# Fitting a helical minibinder to a histidine phosphotransferase

The surface we will be looking at is a largely helical face of a histidine phosphotransferase from Sphingobacteriaceae. It has a greasy patch rich in phenylalanine, with aspartates at one edge and a polar stretch of histidine, lysine and arginine alongside. Our 78-residue minibinder laid its third helix on the greasy patch, while its first two helices met the polar stretch.

Here is the target: MLTDQRPLDFSYLIQMVGDDKTFLIDFFEAFILQTPVYLAEMADALLKENWSKVANSVHKIKPTFSYIGRNDVKEFVQAIEDHARNKIALETIQADVERLKLICVIICQQLELEKNKLTSKQ

And here is the starting binder: SKYMNEEEQKKLLEELLKIVDEQDEADKKEYGEDSDLWKDLLKDYDIAVERVLSGEVKIDKGYTAQRLYILLIYISAN

Here is the predicted structure of the unmutated complex.
């Protein structure tokens, strides 16, 4: 069941690439800086009704939600990908992308806190 | 230096291409060869290669191809 906010979990990411604080900080910084820009480009593709690009853009970001323990969001974006790629329920995609943007604002706020824990000695 | 030199960068990028190719083959199997996915992923890889070899993106010694692949969509973003 999809929720806007849930505690993040990096255990899957750490299992794949090791518990390296420098890499985790790199990943958190990259996510925070670039995900909003990437979602804006996806929304532009949606506005232009470029369904193939919407589907491919969703496909590319989908794994990142597993890396942060948001498999509910991964499944949500899987549905967006399926709808755009197969051109079904297209009228739902705009609202779904808008919800994804809001979820990602919350995730970026959570990642800022996690990054600060790794870089701070407070 | 704590960053990879050019030889290390090229070796790492070759390993990354193997991961990219594996994902491309999986995407072709799932969605067919007419999908644009393989072109998008290879475009991202080409941009990342350019940025790494030009020095715009610096890679710490000890990075693995898997770590770089996880960051690929971000390294190649505008």
């Amino acid at each position: 069941m999809l929720t806007d906010q849930r505690p993040l979990d990096f255990s899957y990411l750490i299992q794949m690439v090791g518990d390296d604080k420098t890499f985790l900080i790199d990943f958190f910084e990259a996510f925070i800086l670039q995900t909003p820009v990437y979602l804006a480009e996806m929304a532009d593709a949606l506005l232009k009704e470029n369904w193939s690009k919407v589907a491919n853009s969703v496909h590319k970001i989908k794994p990142t939600f597993s890396y942060i323990g948001r498999n509910d969001v991964k499944e949500f974006v899987q549905a967006i990908e399926d709808h755009a790629r197969n051109k079904i329920a297209l009228e739902t995609i705009q609202a779904d992308v808008e919800r994804l943007k809001l979820i990602c604002v919350i995730i970026c706020q959570q990642l800022e806190l996690e990054k600060n824990k790794l870089t701070s000695k407070q | 230096s704590k960053y990879m030199n050019e030889e290390e960068q090229k070796k790492l990028l070759e390993e990354l291409l193997k991961i990219v190719d594996e994902q491309d083959e999986a995407d072709k199997k799932e969605y067919g060869e007419d999908s644009d996915l393989w072109k998008d992923l290879l475009k991202d890889y080409d941009i990342a290669v350019e940025r790494v070899l030009s020095g715009e993106v610096k890679i710490d010694k000890g990075y693995t191809a898997q770590r770089l692949y996880i960051l690929l969509i971000y390294i190649s973003a505008n």

Every structure and binding effect here was computed, and would need confirming by experiment. All edits were made to the binder, each on the best design so far.

## 1. p.Tyr74Ile

Let us begin on helix 3 with p.Tyr74Ile. The tyrosine lay against the target's Ala30, Phe31 and Gln34 and hydrogen-bonded to Thr35. The edit was predicted to weaken binding greatly. Isoleucine touched target Phe27, Ala30 and Gln34, with a backbone hydrogen bond to Tyr38, but lost Phe31 and Thr35. It was probably too short to replace the ring.

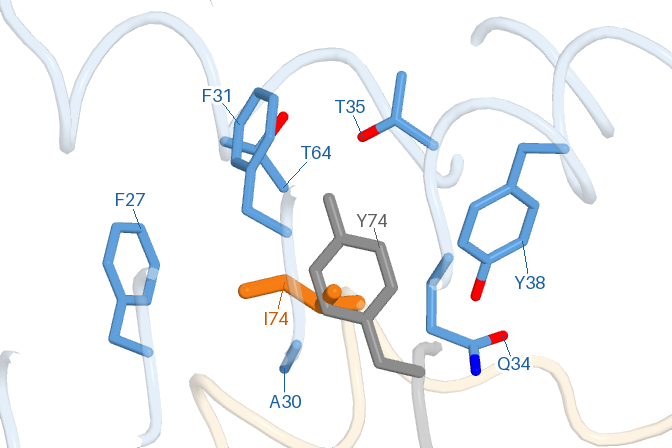
Here is p.Tyr74Ile, with the old side chain gray, the new one orange, and target residues including Phe31 and Thr35 blue. In every panel, a dashed line is a polar contact in that particular model; a bond that most other predictions lack is treated as absent in the text.

## 2. p.Ile73Glu

Next door, p.Ile73Glu put a charge where isoleucine had rested on target Lys60 and Ile61. This was predicted to be neutral. Glutamate stayed against Lys60 and hydrogen-bonded to target Tyr38, while binder Asp44 lost its salt bridge to Lys60. Gains and losses may have cancelled.

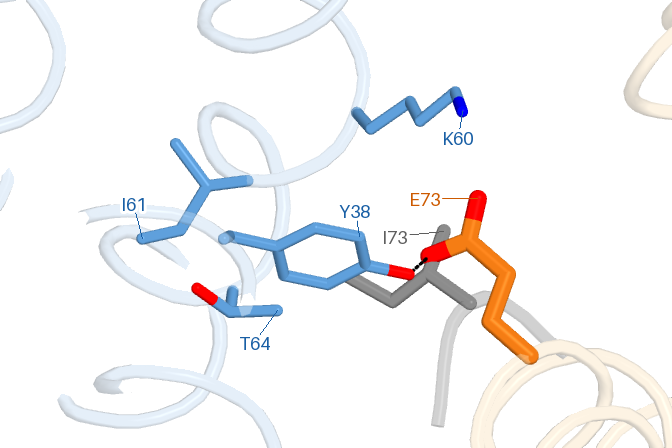
The edit p.Ile73Glu beside target Tyr38, Lys60 and Ile61.

## 3. p.Arg67Ile

Now consider p.Arg67Ile. This helix 3 arginine stretched across target Val17, Asp20 and Phe23, forming a salt bridge with Asp20 and a hydrogen bond to the Val17 backbone. The modelled interface deteriorated sharply. The variant could not be placed reliably on the target, so we have no new contacts to read. Perhaps a short, branched side chain fitted this spot poorly.

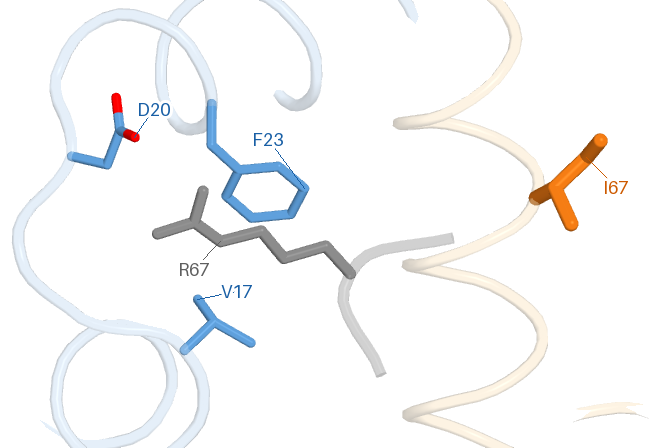
The p.Arg67Ile variant laid onto the earlier design's pose, near target Val17, Asp20 and Phe23.

## 4. p.Ile73Ser

With p.Ile73Ser, a small polar residue replaced the isoleucine lying on target Lys60 and Ile61. The swap was predicted to be harmless. Serine gave up both contacts and hydrogen-bonded to target Tyr38, and the binder's Asp44 salt bridge disappeared again. Hydrophobic bulk seemed dispensable here.

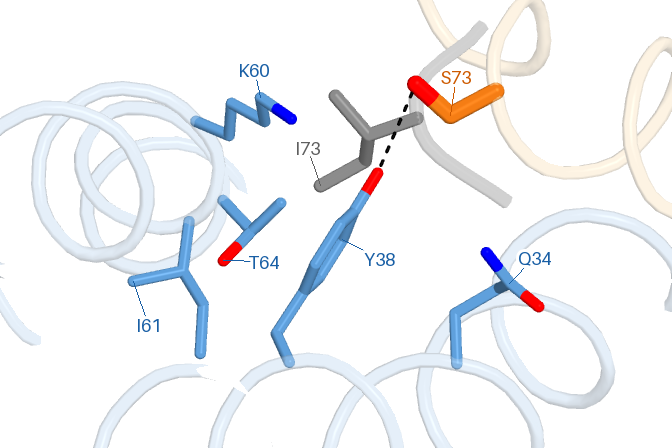
A view of p.Ile73Ser with target Tyr38, Lys60 and Ile61.

## 5. p.Tyr74Val

In p.Tyr74Val, valine replaced the tyrosine that met target Ala30, Phe31, Gln34 and Thr35. It was predicted to be strongly deleterious. Valine reached target Phe27, Ala30 and Gln34 but, like isoleucine, missed Phe31 and Thr35. Being greasy was apparently not enough at this position.

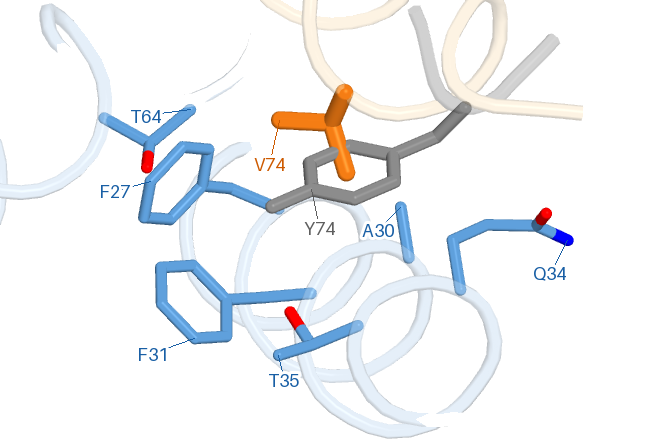
The edit p.Tyr74Val among target Phe27, Ala30, Phe31 and Thr35.

## 6. p.Asp36Thr

Out in a binder loop, p.Asp36Thr changed an aspartate that hydrogen-bonded to target Ser52. Predicted binding hardly moved. Threonine bonded to target Asn56 instead, so one polar contact plausibly stood in for another.

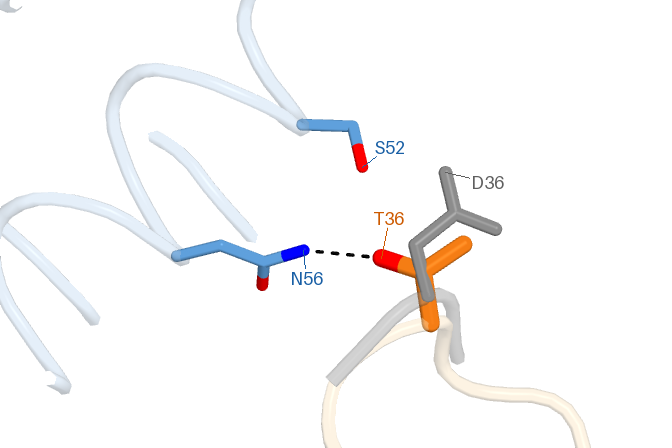
Target Ser52 and Asn56 alongside p.Asp36Thr.

## 7. p.Ile73Ala

The edit p.Ile73Ala trimmed the side chain touching target Lys60 and Ile61 to a methyl group. The modelled interface held steady. Alanine touched target Tyr38 and Lys60 and made a backbone hydrogen bond to Tyr38. Binder Ala77 also settled against target Gln34 and Tyr38, which may have offset the lost bulk.

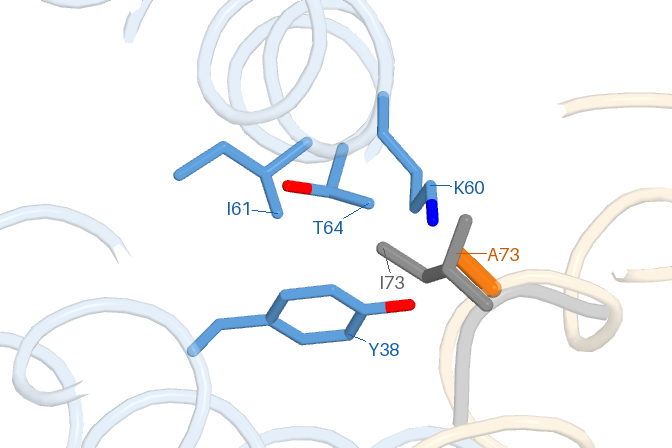
A close-up of p.Ile73Ala with target Tyr38, Lys60 and Ile61.

## 8. p.Asp27Ala

On helix 1, p.Asp27Ala removed a carboxylate that leaned on target His59 and hydrogen-bonded to it. The effect was predicted to be neutral. Alanine made no lasting contact with the target, which suggests that this hydrogen bond contributed little. The starting binder remained the best design so far.

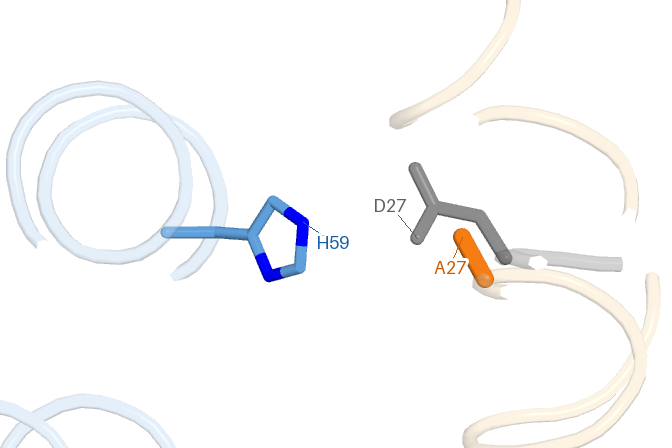
The edit p.Asp27Ala beside target His59.

## 9. p.Tyr74Phe

What about p.Tyr74Phe? It kept the ring lying against target Ala30, Phe31 and Gln34 and removed the hydroxyl bonded to Thr35. The edit was predicted to strengthen binding, and it was carried forward.

Phenylalanine retained those ring contacts and added target Phe27 and Thr64. Set this beside isoleucine and valine, and the likely lesson is that the aromatic ring mattered, while the hydroxyl did not pay its way. Burying a polar group means stripping off its water, a cost that a hydrogen bond does not always repay.

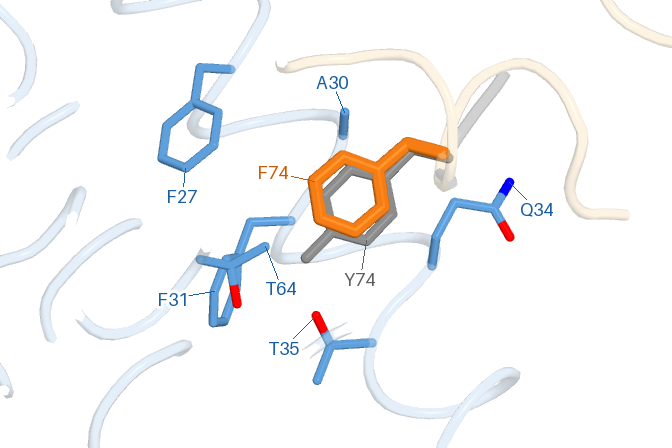
The edit p.Tyr74Phe among target Phe27, Phe31, Thr35 and Thr64.

## 10. p.Arg67Met

Then came p.Arg67Met, placing an uncharged chain where arginine had touched target Val17 and Phe23 and paired with Asp20. The modelled interface improved, and this edit joined Phe74 in the best design so far.

Methionine still covered Val17, Asp20 and Phe23, without the salt bridge or the backbone hydrogen bond, and binder Asp60 gained contact with target Thr22. So the trouble with isoleucine was probably shape more than charge. Arginine and methionine both offer a long, flexible chain that can drape over a surface.

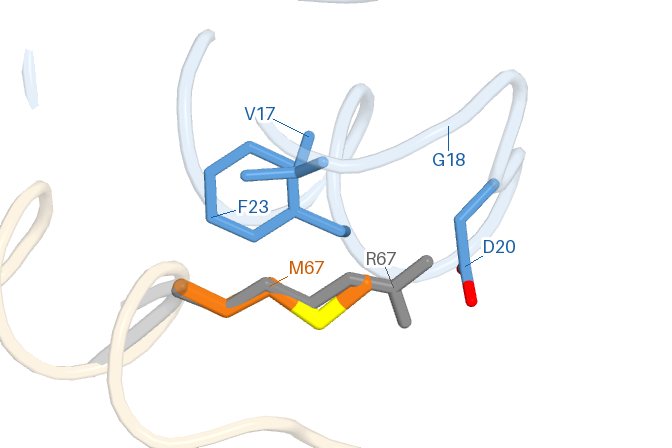
Target Val17, Asp20 and Phe23 around p.Arg67Met.

## 11. p.Met67Thr

With p.Met67Thr, a short, branched, polar residue replaced the methionine spanning target Val17, Asp20 and Phe23. This was predicted to diminish binding, so methionine stayed. Threonine kept Val17 and Phe23 but fell short of Asp20. Like isoleucine, it branches next to the backbone, which may have cost both reach and helix stability.

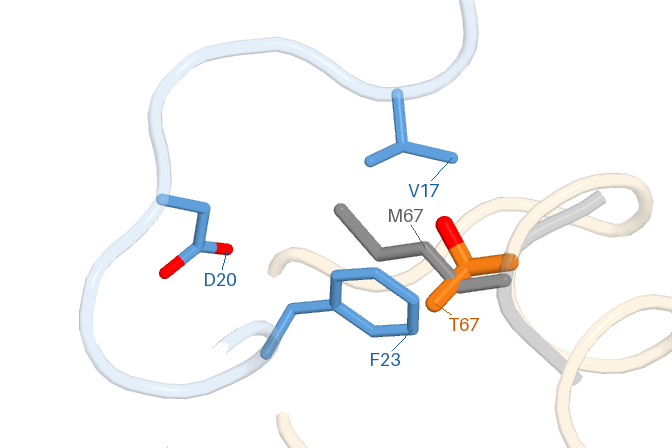
A view of p.Met67Thr with target Val17, Asp20 and Phe23.

## 12. p.Leu37Val

Over on helix 2, p.Leu37Val shortened a leucine resting on target Asn56 and His59. It was predicted to be harmless, though it brought no gain. Valine kept only His59, so the contact with Asn56 was presumably worth little.

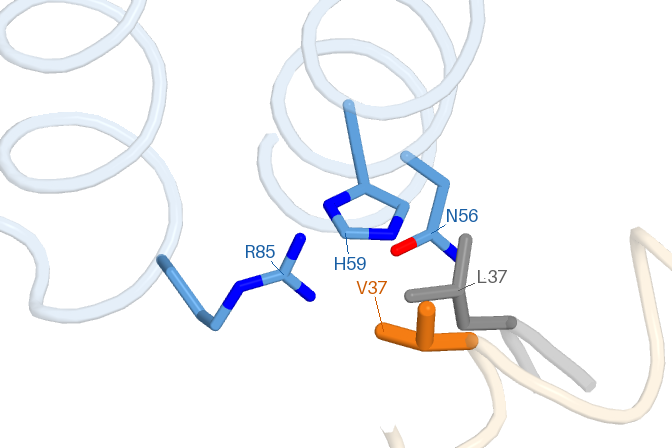
The edit p.Leu37Val near target Asn56, His59 and Arg85.

## 13. p.Asp60Pro

The loop edit p.Asp60Pro replaced an aspartate that touched target Thr22 and sat near the like charge of target Asp26. Predicted binding was essentially unchanged. Proline kept the Thr22 contact and removed the charge. The repulsion may have been mild, or proline's rigidity may have offset the relief.

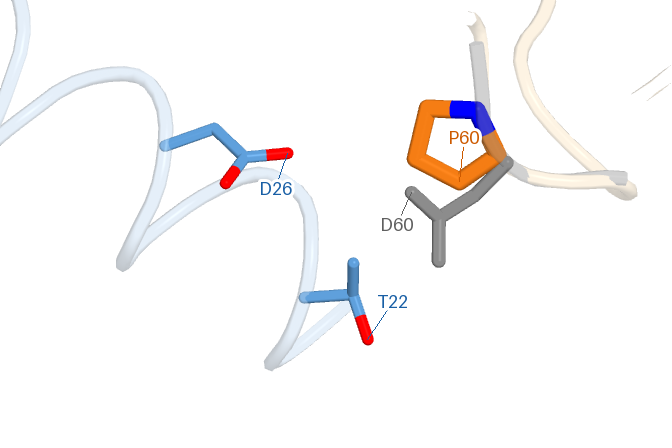
Target Thr22 and Asp26 beside p.Asp60Pro.

## 14. p.Ile73Pro

Back on helix 3, p.Ile73Pro replaced an isoleucine that by now lay against target Tyr38 and Lys60. The change was predicted to be neutral. Proline touched Tyr38, with a backbone hydrogen bond to it, and let go of Lys60. Proline usually disrupts helices, and the contacts do not explain why it was tolerated here.

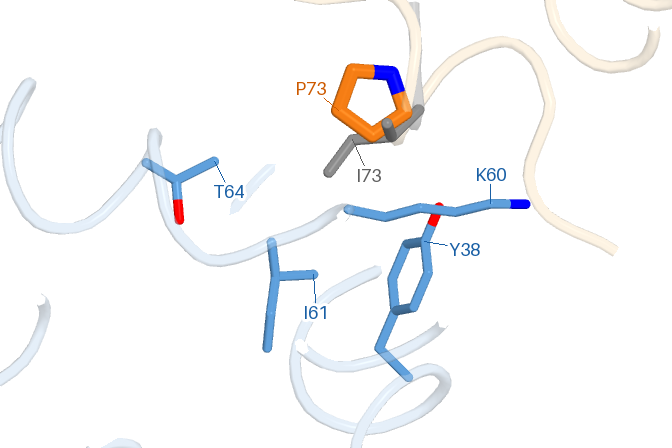
A close-up of p.Ile73Pro with target Tyr38 and Lys60.

## 15. p.Leu37Ser

In p.Leu37Ser, a small polar side chain replaced the leucine on target Asn56 and His59. The modelled interface fared about the same. Serine still touched His59, as valine had, suggesting that neither size nor greasiness counted for much here.

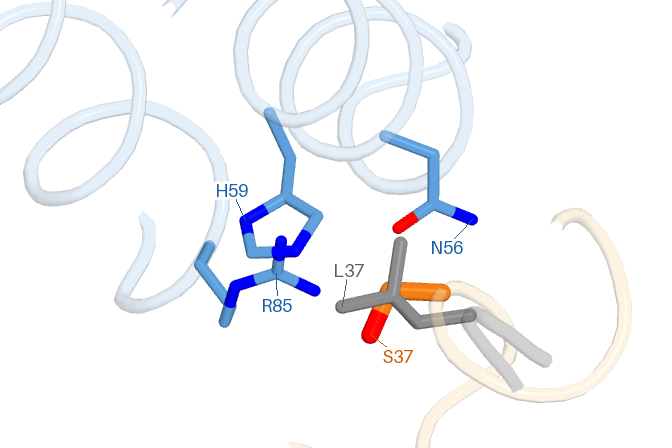
The edit p.Leu37Ser facing target Asn56, His59 and Arg85.

## 16. p.Tyr31Leu

Now take p.Tyr31Leu on helix 1, where tyrosine lay against target His59 and Arg85 and hydrogen-bonded to Glu81. The edit was predicted to be harmless. Leucine retained only Arg85, but binder Asp27 and Asp36 gained hydrogen bonds to target His59 and Asn56, respectively. Those may have made up the difference.

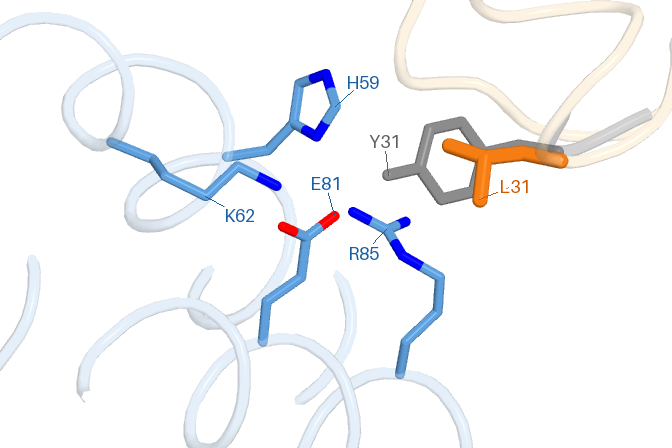
Target His59, Glu81 and Arg85 around p.Tyr31Leu.

## 17. p.Asp24Ala

Also on helix 1, p.Asp24Ala changed a residue that had no persistent contact with the target. It was predicted to be beneficial, and it was carried forward. Alanine had no such contact either, although binder Ile73 regained target Ile61. That also happened in neutral trials, so the contacts do not explain the gain. Alanine favors helices more than aspartate does, and may have steadied the binder's own fold.

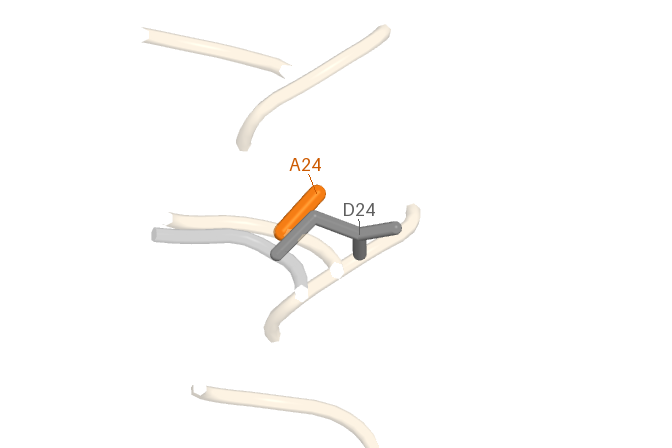
The edit p.Asp24Ala, with no target residue close enough to draw.

## 18. p.Leu71Phe

With p.Leu71Phe, a ring replaced the helix 3 leucine nestled against target Phe23 and Phe27. This was predicted to be harmful, and leucine stayed. Phenylalanine kept both partners and added target Asp26 and Ala30. Notice that touching more did not mean fitting better: the rigid ring may have crowded the site.

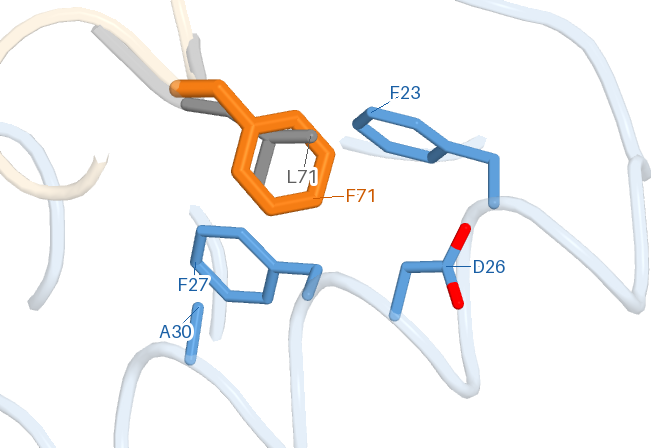
The edit p.Leu71Phe among target Phe23, Asp26, Phe27 and Ala30.

## 19. p.Leu71Met

The edit p.Leu71Met put an unbranched chain in place of that same leucine on target Phe23 and Phe27. It was predicted to be neutral and was not kept. Methionine reached target Phe23, Asp26, Phe27 and Ala30, just as phenylalanine had. That points to the ring's bulk or stiffness as the likely problem, since a flexible chain can adjust.

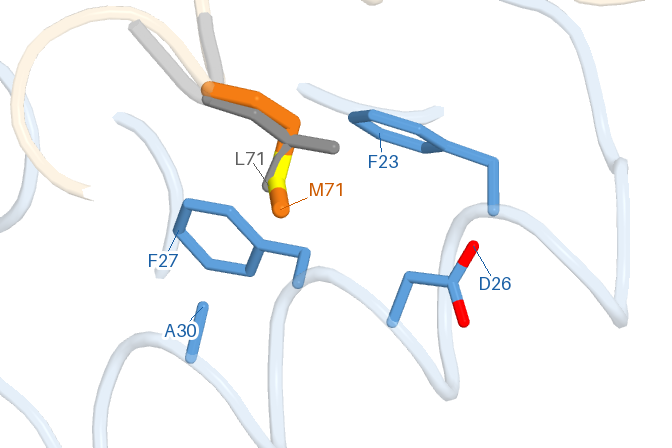
A view of p.Leu71Met with target Phe23, Asp26, Phe27 and Ala30.

## What this target wants

The best design overall carried p.Asp24Ala/p.Arg67Met/p.Tyr74Phe. Its interface was modelled with confidence and was predicted to be far better than the starting one.

Here is its sequence: SKYMNEEEQKKLLEELLKIVDEQAEADKKEYGEDSDLWKDLLKDYDIAVERVLSGEVKIDKGYTAQMLYILLIFISAN

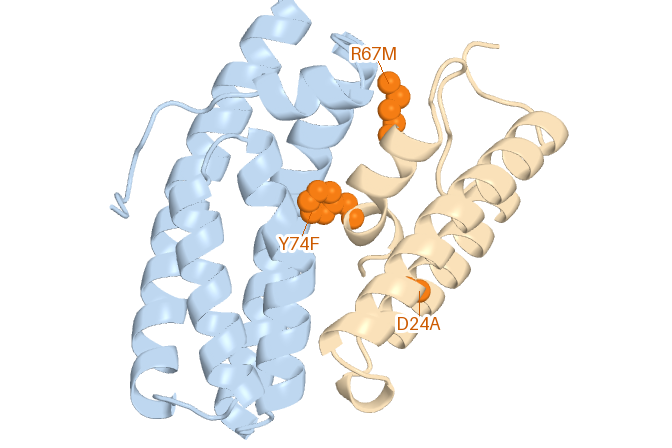
The whole final complex, with the target pale blue, the binder pale orange, and side chains that differ from the start as orange spheres.

So what should you take home? The predictions favor a binder whose third helix covers the target's hydrophobic patch. At binder position 74 they favor phenylalanine, reaching target Phe27, Phe31 and Thr64. At 67 they favor a long, flexible chain across target Val17, Asp20 and Phe23, with methionine ahead of arginine, and at 71 either leucine or methionine. Binder Tyr63 and Ile70 also lay on this patch, but neither was varied.

Away from the interface, alanine is favored over aspartate at binder position 24. Positions 27, 31, 36, 37, 60 and 73 tolerated the edits tried, each made singly. What the predictions advise against is a short, branched side chain at 67 or 74, or a phenylalanine ring at 71.